# Exploring a minibinder interface with a Corynebacterium chemotaxis protein

The target is a Corynebacterium chemotaxis protein, possibly one domain of it: MRPFTIDTDYARHLARDLHAQSQGENPPHPVLPEDSTFTAFNEAVHAALDNVGARMSVLRNDMGQVAHSGFRMSREAEDTDAALGQHLGAAM

The starting design is a 63-residue minibinder with two helices: SYIEKIKKRGYKSLDELEKGENILKKMSKAPSFPEEIKKQAERLKKRAEKEIEKAKKEIDALP

Modelled complex:
């Protein structure tokens, strides 16, 4: 094991996959047939679905933020590892 | 039928979010990430686990 080697390919792959998950959308729910007798029921179902969808959208957005940070940091780690290897080689 | 279609689409969407949760778990353990990022991934993984489970119960409760 080399103490200064970072597996940036694995890290970049994880960040890319998480970004793809963050780009997903909640599926649309079907339009209910409307009848005044069922209005309160329909509204309750739609409200529950909207609440679930809103919380899932917050999760997707937060996953995207972690993915972006991870992608940027894996790139910076790769640049540092290359620079360090260059310095070690020059000292020999 | 209508409610069943809604439940099926909801479960499918949550299954896809579980893939993101698994990726966060892997990120939290990957030595290539700075400790700050690994902690963020672990915190979000725990939140996602709770929120996905709660959402599954809410979908189950639909009539």
């Amino acid at each position: 094991m080399r103490p200064f080697t970072i597996d940036t390919d694995y890290a970049r792959h994880l960040a890319r996959d998480l970004h793809a998950q963050s780009q997903g959308e909640n599926p649309p729910h079907p339009v209910l047939p409307e009848d005044s007798t069922f209005t309160a029921f329909n509204e309750a179902v739609h409200a529950a679905l909207d609440n679930v969808g809103a919380r899932m959208s917050v999760l997707r957005n937060d996953m995207g933020q972690v993915a972006h940070s991870g992608f940027r940091m894996s790139r910076e780690a790769e640049d540092t590892d290359a620079a360090l290897g260059q310095h070690l080689g020059a000292a020999m | 039928s209508y409610i069943e279609k809604i439940k099926k689409r909801g479960y499918k969407s949550l299954d896809e979010l579980e893939k993101g949760e698994n990726i966060l778990k892997k990120m939290s353990k990957a030595p290539s990430f700075p400790e700050e990022i690994k902690k963020q991934a672990e915190r979000l993984k725990k939140r996602a686990e709770k929120e996905i489970e709660k959402a599954k119960k809410e979908i189950d409760a639909l009539p």

The target site is largely helical, with hydrophobic residues such as L14, L18, L49, V52, M56, M63 and M73 alongside polar Q21 and charged R55 and D62. A loop contributes P27 and P30.

All structures and binding effects described here are computed, not measured. Each variant is built from and compared with the best design so far, called the reference. Mutations always refer to the binder.

## 1. Positions 34 and 55

What happens with P34S in the connecting loop and A55S in helix 2?

Prediction: The variant outperforms the starting design in silico and becomes the reference. Binder A55 only grazed the target, whereas serine packs against target V52 and hydrogen-bonds to target R55. Binder S34 loses most of proline's contact with target M73. The new hydrogen bond is a plausible source of the gain, though neither mutation is tested alone.

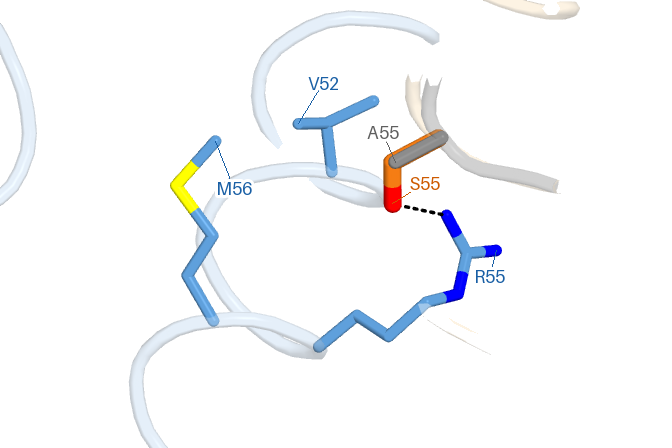
A55S beside target V52, R55 and M56, with the old side chain gray, the new one orange and target residues blue. In every panel, a dashed line is a polar contact in that particular model; the description keeps to bonds found in a majority of the models.

## 2. Positions 9 and 55

How does the reference respond to R9F in helix 1 and S55D in helix 2?

Prediction: Computed affinity is about the same, and the reference stays. Binder F9 keeps arginine's contact with target P27 and adds P28. Binder D55 replaces the hydrogen bond to target R55 with a salt bridge, suggesting that either kind of polar partner suits this arginine.

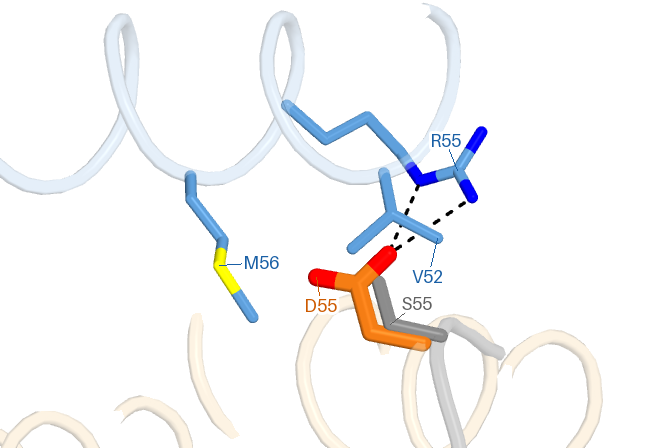
S55D with target V52, R55 and M56.

## 3. Positions 3, 20, 33 and 37

What is the combined effect of I3E, G20L, F33I and I37V?

Prediction: Predicted affinity decreases sharply, so the variant is set aside. Glutamate at binder position 3 gives up isoleucine's packing on target F41 and V45. Binder I33 no longer reaches target G70, and binder V37 loses target M73. Binder L20 adds packing on target Q21 and M63, but thinner hydrophobic coverage at the other positions may outweigh it.

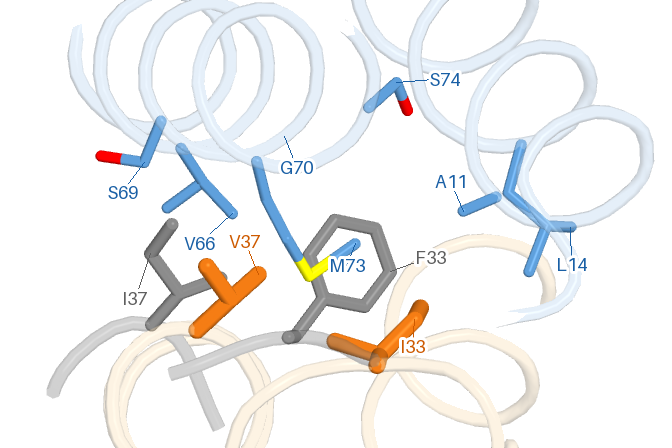
F33I and I37V near target A11, S69, G70 and M73.

## 4. Positions 33 and 58

What follows from F33P in the loop and E58L in helix 2?

Prediction: Predicted affinity is much lower, and neither mutation is kept. Binder F33 spanned target A11, G70 and M73, while proline touches only M73. Binder L58 still packs on target V52 but cannot form glutamate's salt bridge with target R55. Either loss could contribute.

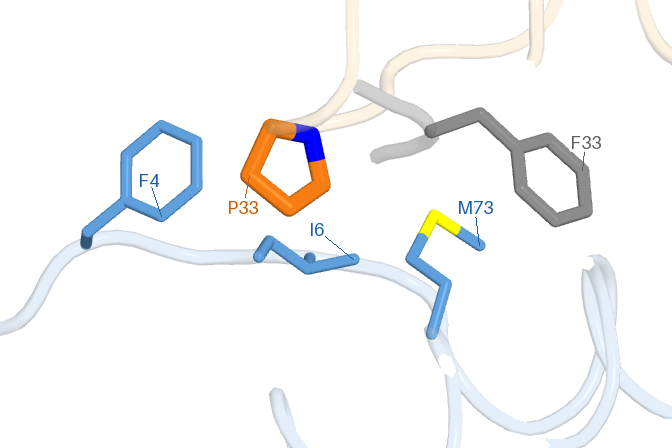
F33P with target F4, I6 and M73, the old binder overlaid on the new pose.

## 5. Positions 13 and 24

How do S13N and L24W, both in helix 1, affect the design?

Prediction: The pair is computed to be unfavorable and is dropped. Binder N13 retains serine's contacts and adds a hydrogen bond to target N26. Binder W24 meets target L18 and M63, just as leucine did. These contacts do not explain the decline, although the larger side chains may fit less comfortably.

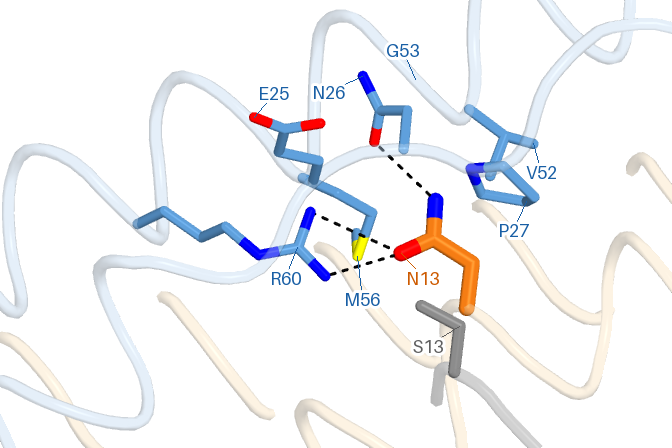
S13N near target N26, P27, M56 and R60.

## 6. Positions 34 and 60

What do S34D in the loop and D60E in helix 2 do?

Prediction: Expected affinity is essentially unchanged, leaving the reference in place. Binder D34 packs on target M73, which serine only brushed. Neither acidic residue at binder position 60 makes a lasting target contact.

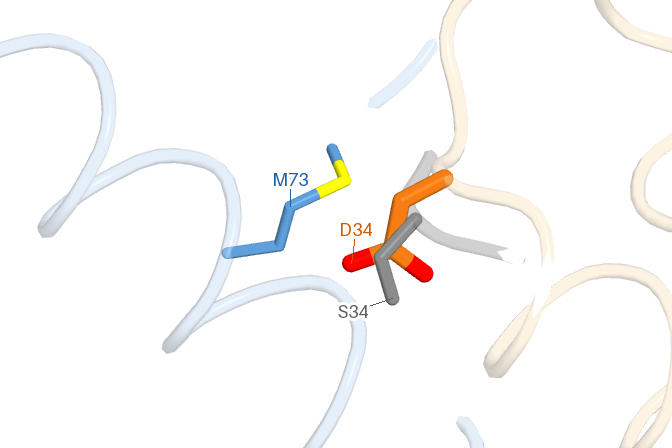
S34D beside target M73.

## 7. Positions 16, 17, 44 and 51

What results from E16P and L17K in helix 1, with L44P and E51H in helix 2?

Prediction: The variant underperforms severely in silico and is discarded. No reliable pose emerges, so the new contacts are unknown. In the reference, binder L17 and L44 both pack on target M63, and binder E51 forms a salt bridge with target R55. Replacing them while putting proline, which lacks a backbone NH, into both helices may disrupt fold and interface together.

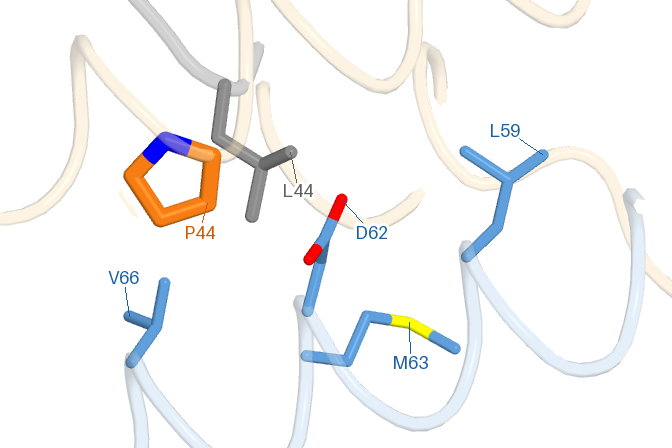
L44P with target L59, D62, M63 and V66.

## 8. Positions 2 and 54

What happens when Y2E and K54E place a glutamate in each helix?

Prediction: Predicted affinity holds roughly level, so the reference remains. Binder E2 loses tyrosine's packing on target P30 and L32. Binder E54 removes a positive charge near target R55 but hardly touches that residue, and binder E58 loses its salt bridge to it. The effects may cancel, or each may be small.

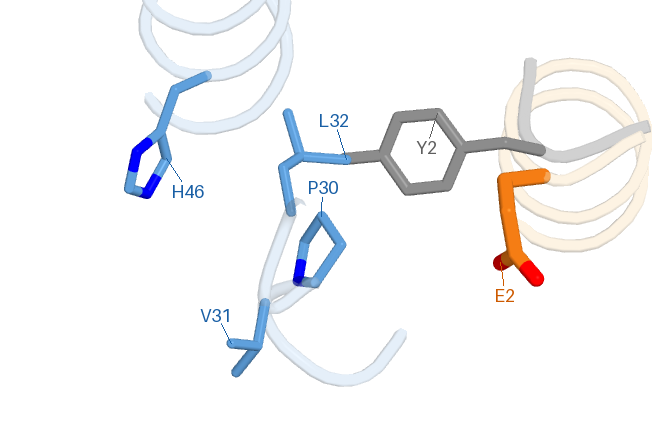
Y2E near target P30, V31 and L32.

## 9. Positions 6 and 9

How does helix 1 fare with I6G and R9W?

Prediction: The variant performs comparably in silico and is not adopted. Glycine surrenders most of binder I6's contact with target P30 and L49. Binder W9 covers both, reaches target V52 and M56, and hydrogen-bonds to the backbone of target P27. The large ring may compensate for the missing isoleucine.

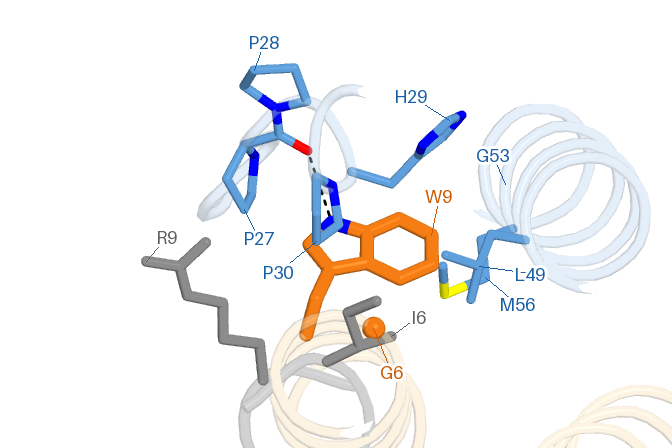
R9W and I6G among target P27, P30, L49 and M56.

## 10. Positions 10 and 23

What is the effect of G10Y and I23T in helix 1?

Prediction: Predicted affinity increases, and this variant becomes the reference. Binder G10 scarcely touched the target, but tyrosine packs against target P27, L49, V52 and M56, apparently filling a vacant hydrophobic patch. Binder T23 keeps contact with target L14 and L18, loses target D17, and gains a hydrogen bond to target Q21. Both mutations may help.

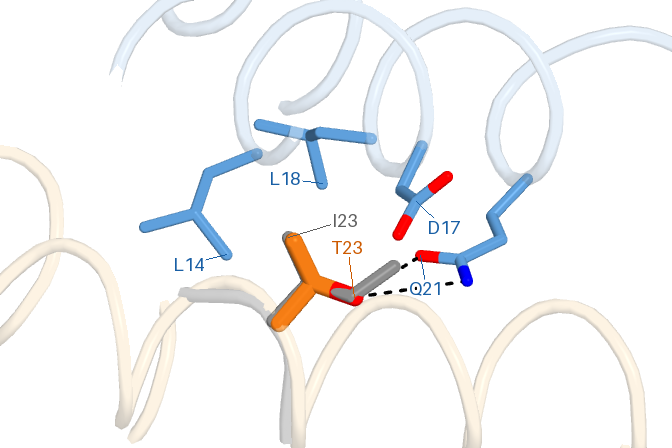
I23T with target L14, D17, L18 and Q21.

## 11. Positions 10 and 37

What comes of Y10F in helix 1 and I37F in helix 2?

Prediction: There is little change in computed affinity, and the reference stands. Binder F10 contacts the same target residues as tyrosine, suggesting that the hydroxyl is dispensable. Binder F37 adds target V66 and G70 to isoleucine's partners, S69 and M73, without a net benefit.

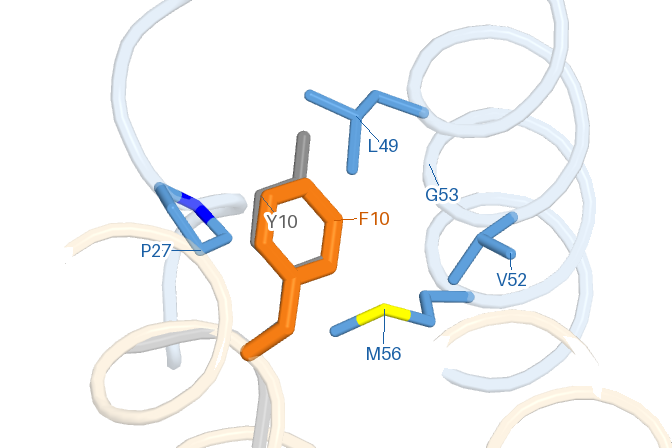
Y10F against target P27, L49, V52 and M56.

## 12. Positions 13, 17, 20 and 49

How does the design respond to S13R, L17Y, G20A and E49S?

Prediction: This combination is expected to reduce affinity and is not retained. Binder R13 and Y17 gain hydrogen bonds to the target backbone, but Y17 loses leucine's packing on target M63. Binder A20 packs on target Q21 and M63, while glycine's backbone hydrogen bond to Q21 disappears. Binder position 49 stays off the interface. Enlarging three nearby residues may crowd this face of helix 1.

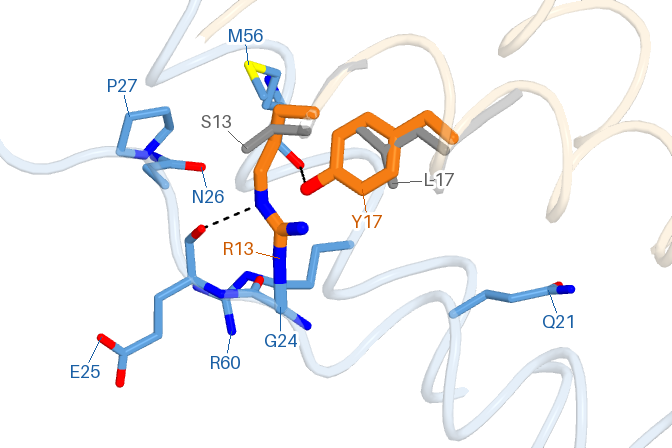
S13R and L17Y near target G24, E25, P27 and M56.

## 13. Positions 2, 9, 16 and 42

What do Y2L, R9P, E16I and E42D do together?

Prediction: Predicted affinity is higher, and the variant is the new reference. Binder L2 packs on target P33 in place of tyrosine's contacts with target V31 and L32. Binder I16 packs on target Q21, which glutamate only grazed. Binder P9 preserves contact with target P27, and position 42 has no steady partner either way. The added nonpolar packing may help, but no mutation can be singled out.

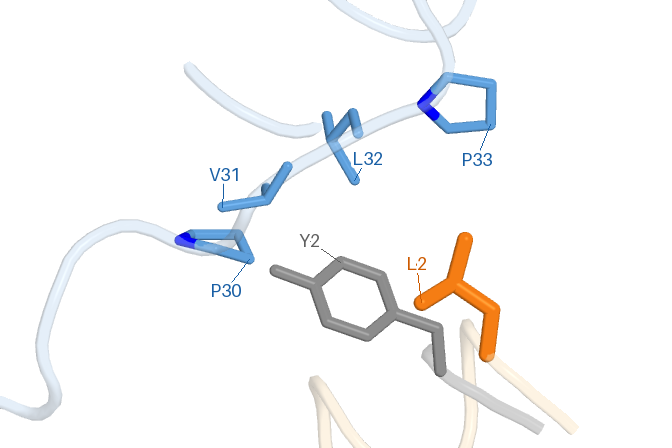
Y2L beside target P30, V31, L32 and P33.

## 14. Positions 31 and 63

What follows from P31R in the loop and P63Q at the C-terminus?

Prediction: Modelled affinity is similar, so the reference is retained. Binder position 31 makes no stable target contact with either residue. Binder Q63 loses most of proline's packing on target F41, suggesting that this terminal contact contributes little.

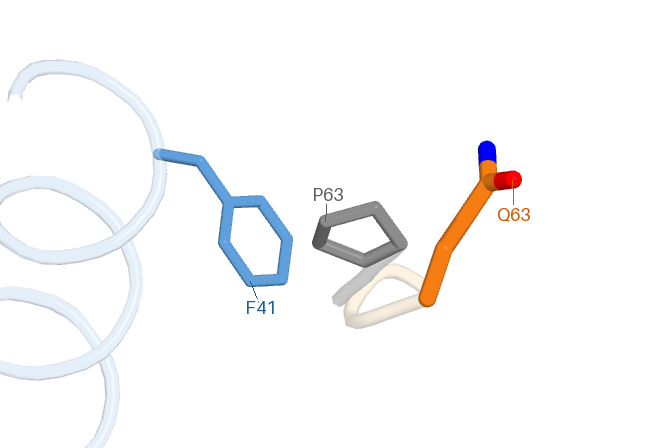
P63Q beside target F41.

## 15. Positions 33 and 62

What is the effect of F33Y in the loop and L62I near the C-terminus?

Prediction: The pair is computed to be about neutral and is not carried forward. Binder Y33 keeps the ring's packing on target A11, G70 and M73, loses target L14, and hydrogen-bonds to the backbone of target A11. Binder position 62 shifts from target V45 to A48 and L49. Both mutations conserve the side chain's character, which may explain the tolerance.

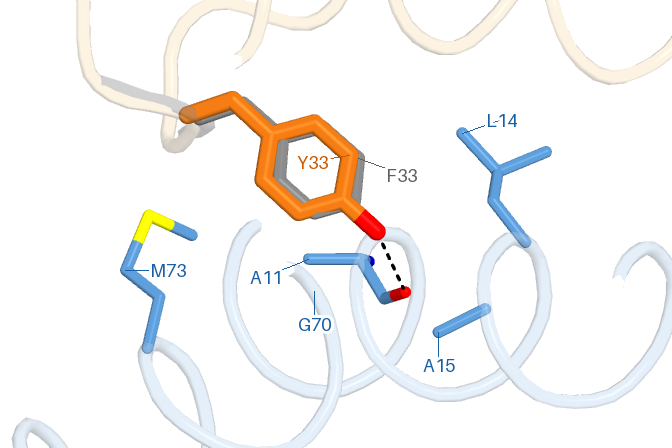
F33Y among target A11, L14, G70 and M73.

## 16. Positions 10 and 23

How does helix 1 fare with Y10L and T23L?

Prediction: The variant underperforms in silico, and the reference stays. Binder L10 touches target L49 but loses target P27, V52 and M56, which both aromatic residues reached. Binder L23 exchanges target L14 for D17 and cannot make threonine's hydrogen bond to target Q21. The result supports the value of the ring, the hydroxyl or both.

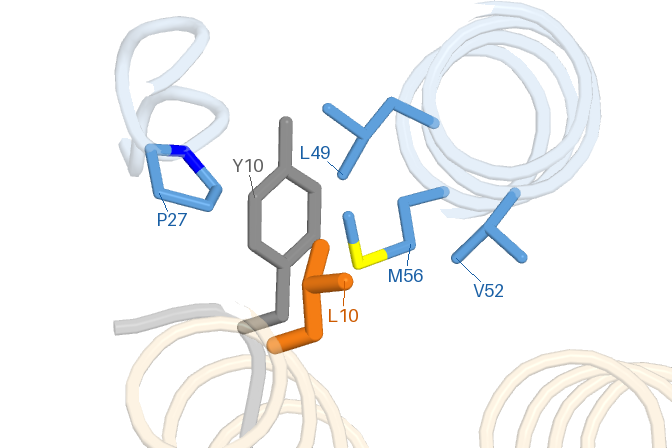
Y10L with target P27, L49, V52 and M56.

## What this target wants from a binder

Variant 13 is the best design, with a confidently modelled interface and much higher predicted affinity than the start. It carries Y2L, R9P, G10Y, E16I, I23T, P34S, E42D and A55S.

Its sequence is: SLIEKIKKPYYKSLDILEKGENTLKKMSKAPSFSEEIKKQADRLKKRAEKEIEKSKKEIDALP

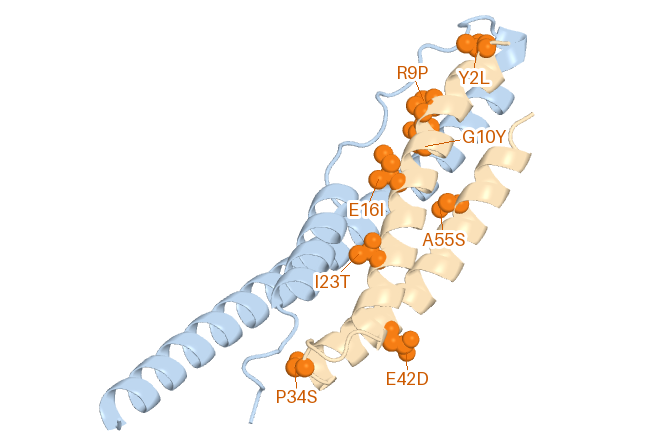
The final complex, with the target pale blue, the binder pale orange and side chains that differ from the start as orange spheres.

The predictions favor aromatic rings at two binder positions: 10, against target P27, L49, V52 and M56, and 33, against target A11, G70 and M73. Tyrosine and phenylalanine both serve. Between these patches, the best design keeps binder L17, L24 and L44 on target M63, with binder M27 on target L14 and L18.

The favored polar contacts are a small hydrogen-bonding residue at binder position 23 for target Q21, and serine or aspartate at 55 for target R55. Binder E51 and E58 also pair with that arginine, and binder R47 with target D62. Binder positions 2, 9, 31, 34, 60 and 63 appear more permissive.

Because mutations come in groups, the cautions are inferences. The predictions argue against losing either ring, enlarging binder S13 or G20, or combining mid-helix prolines with the loss of central leucines, although proline at position 9 is tolerated. Extra contacts alone do not ensure higher predicted affinity.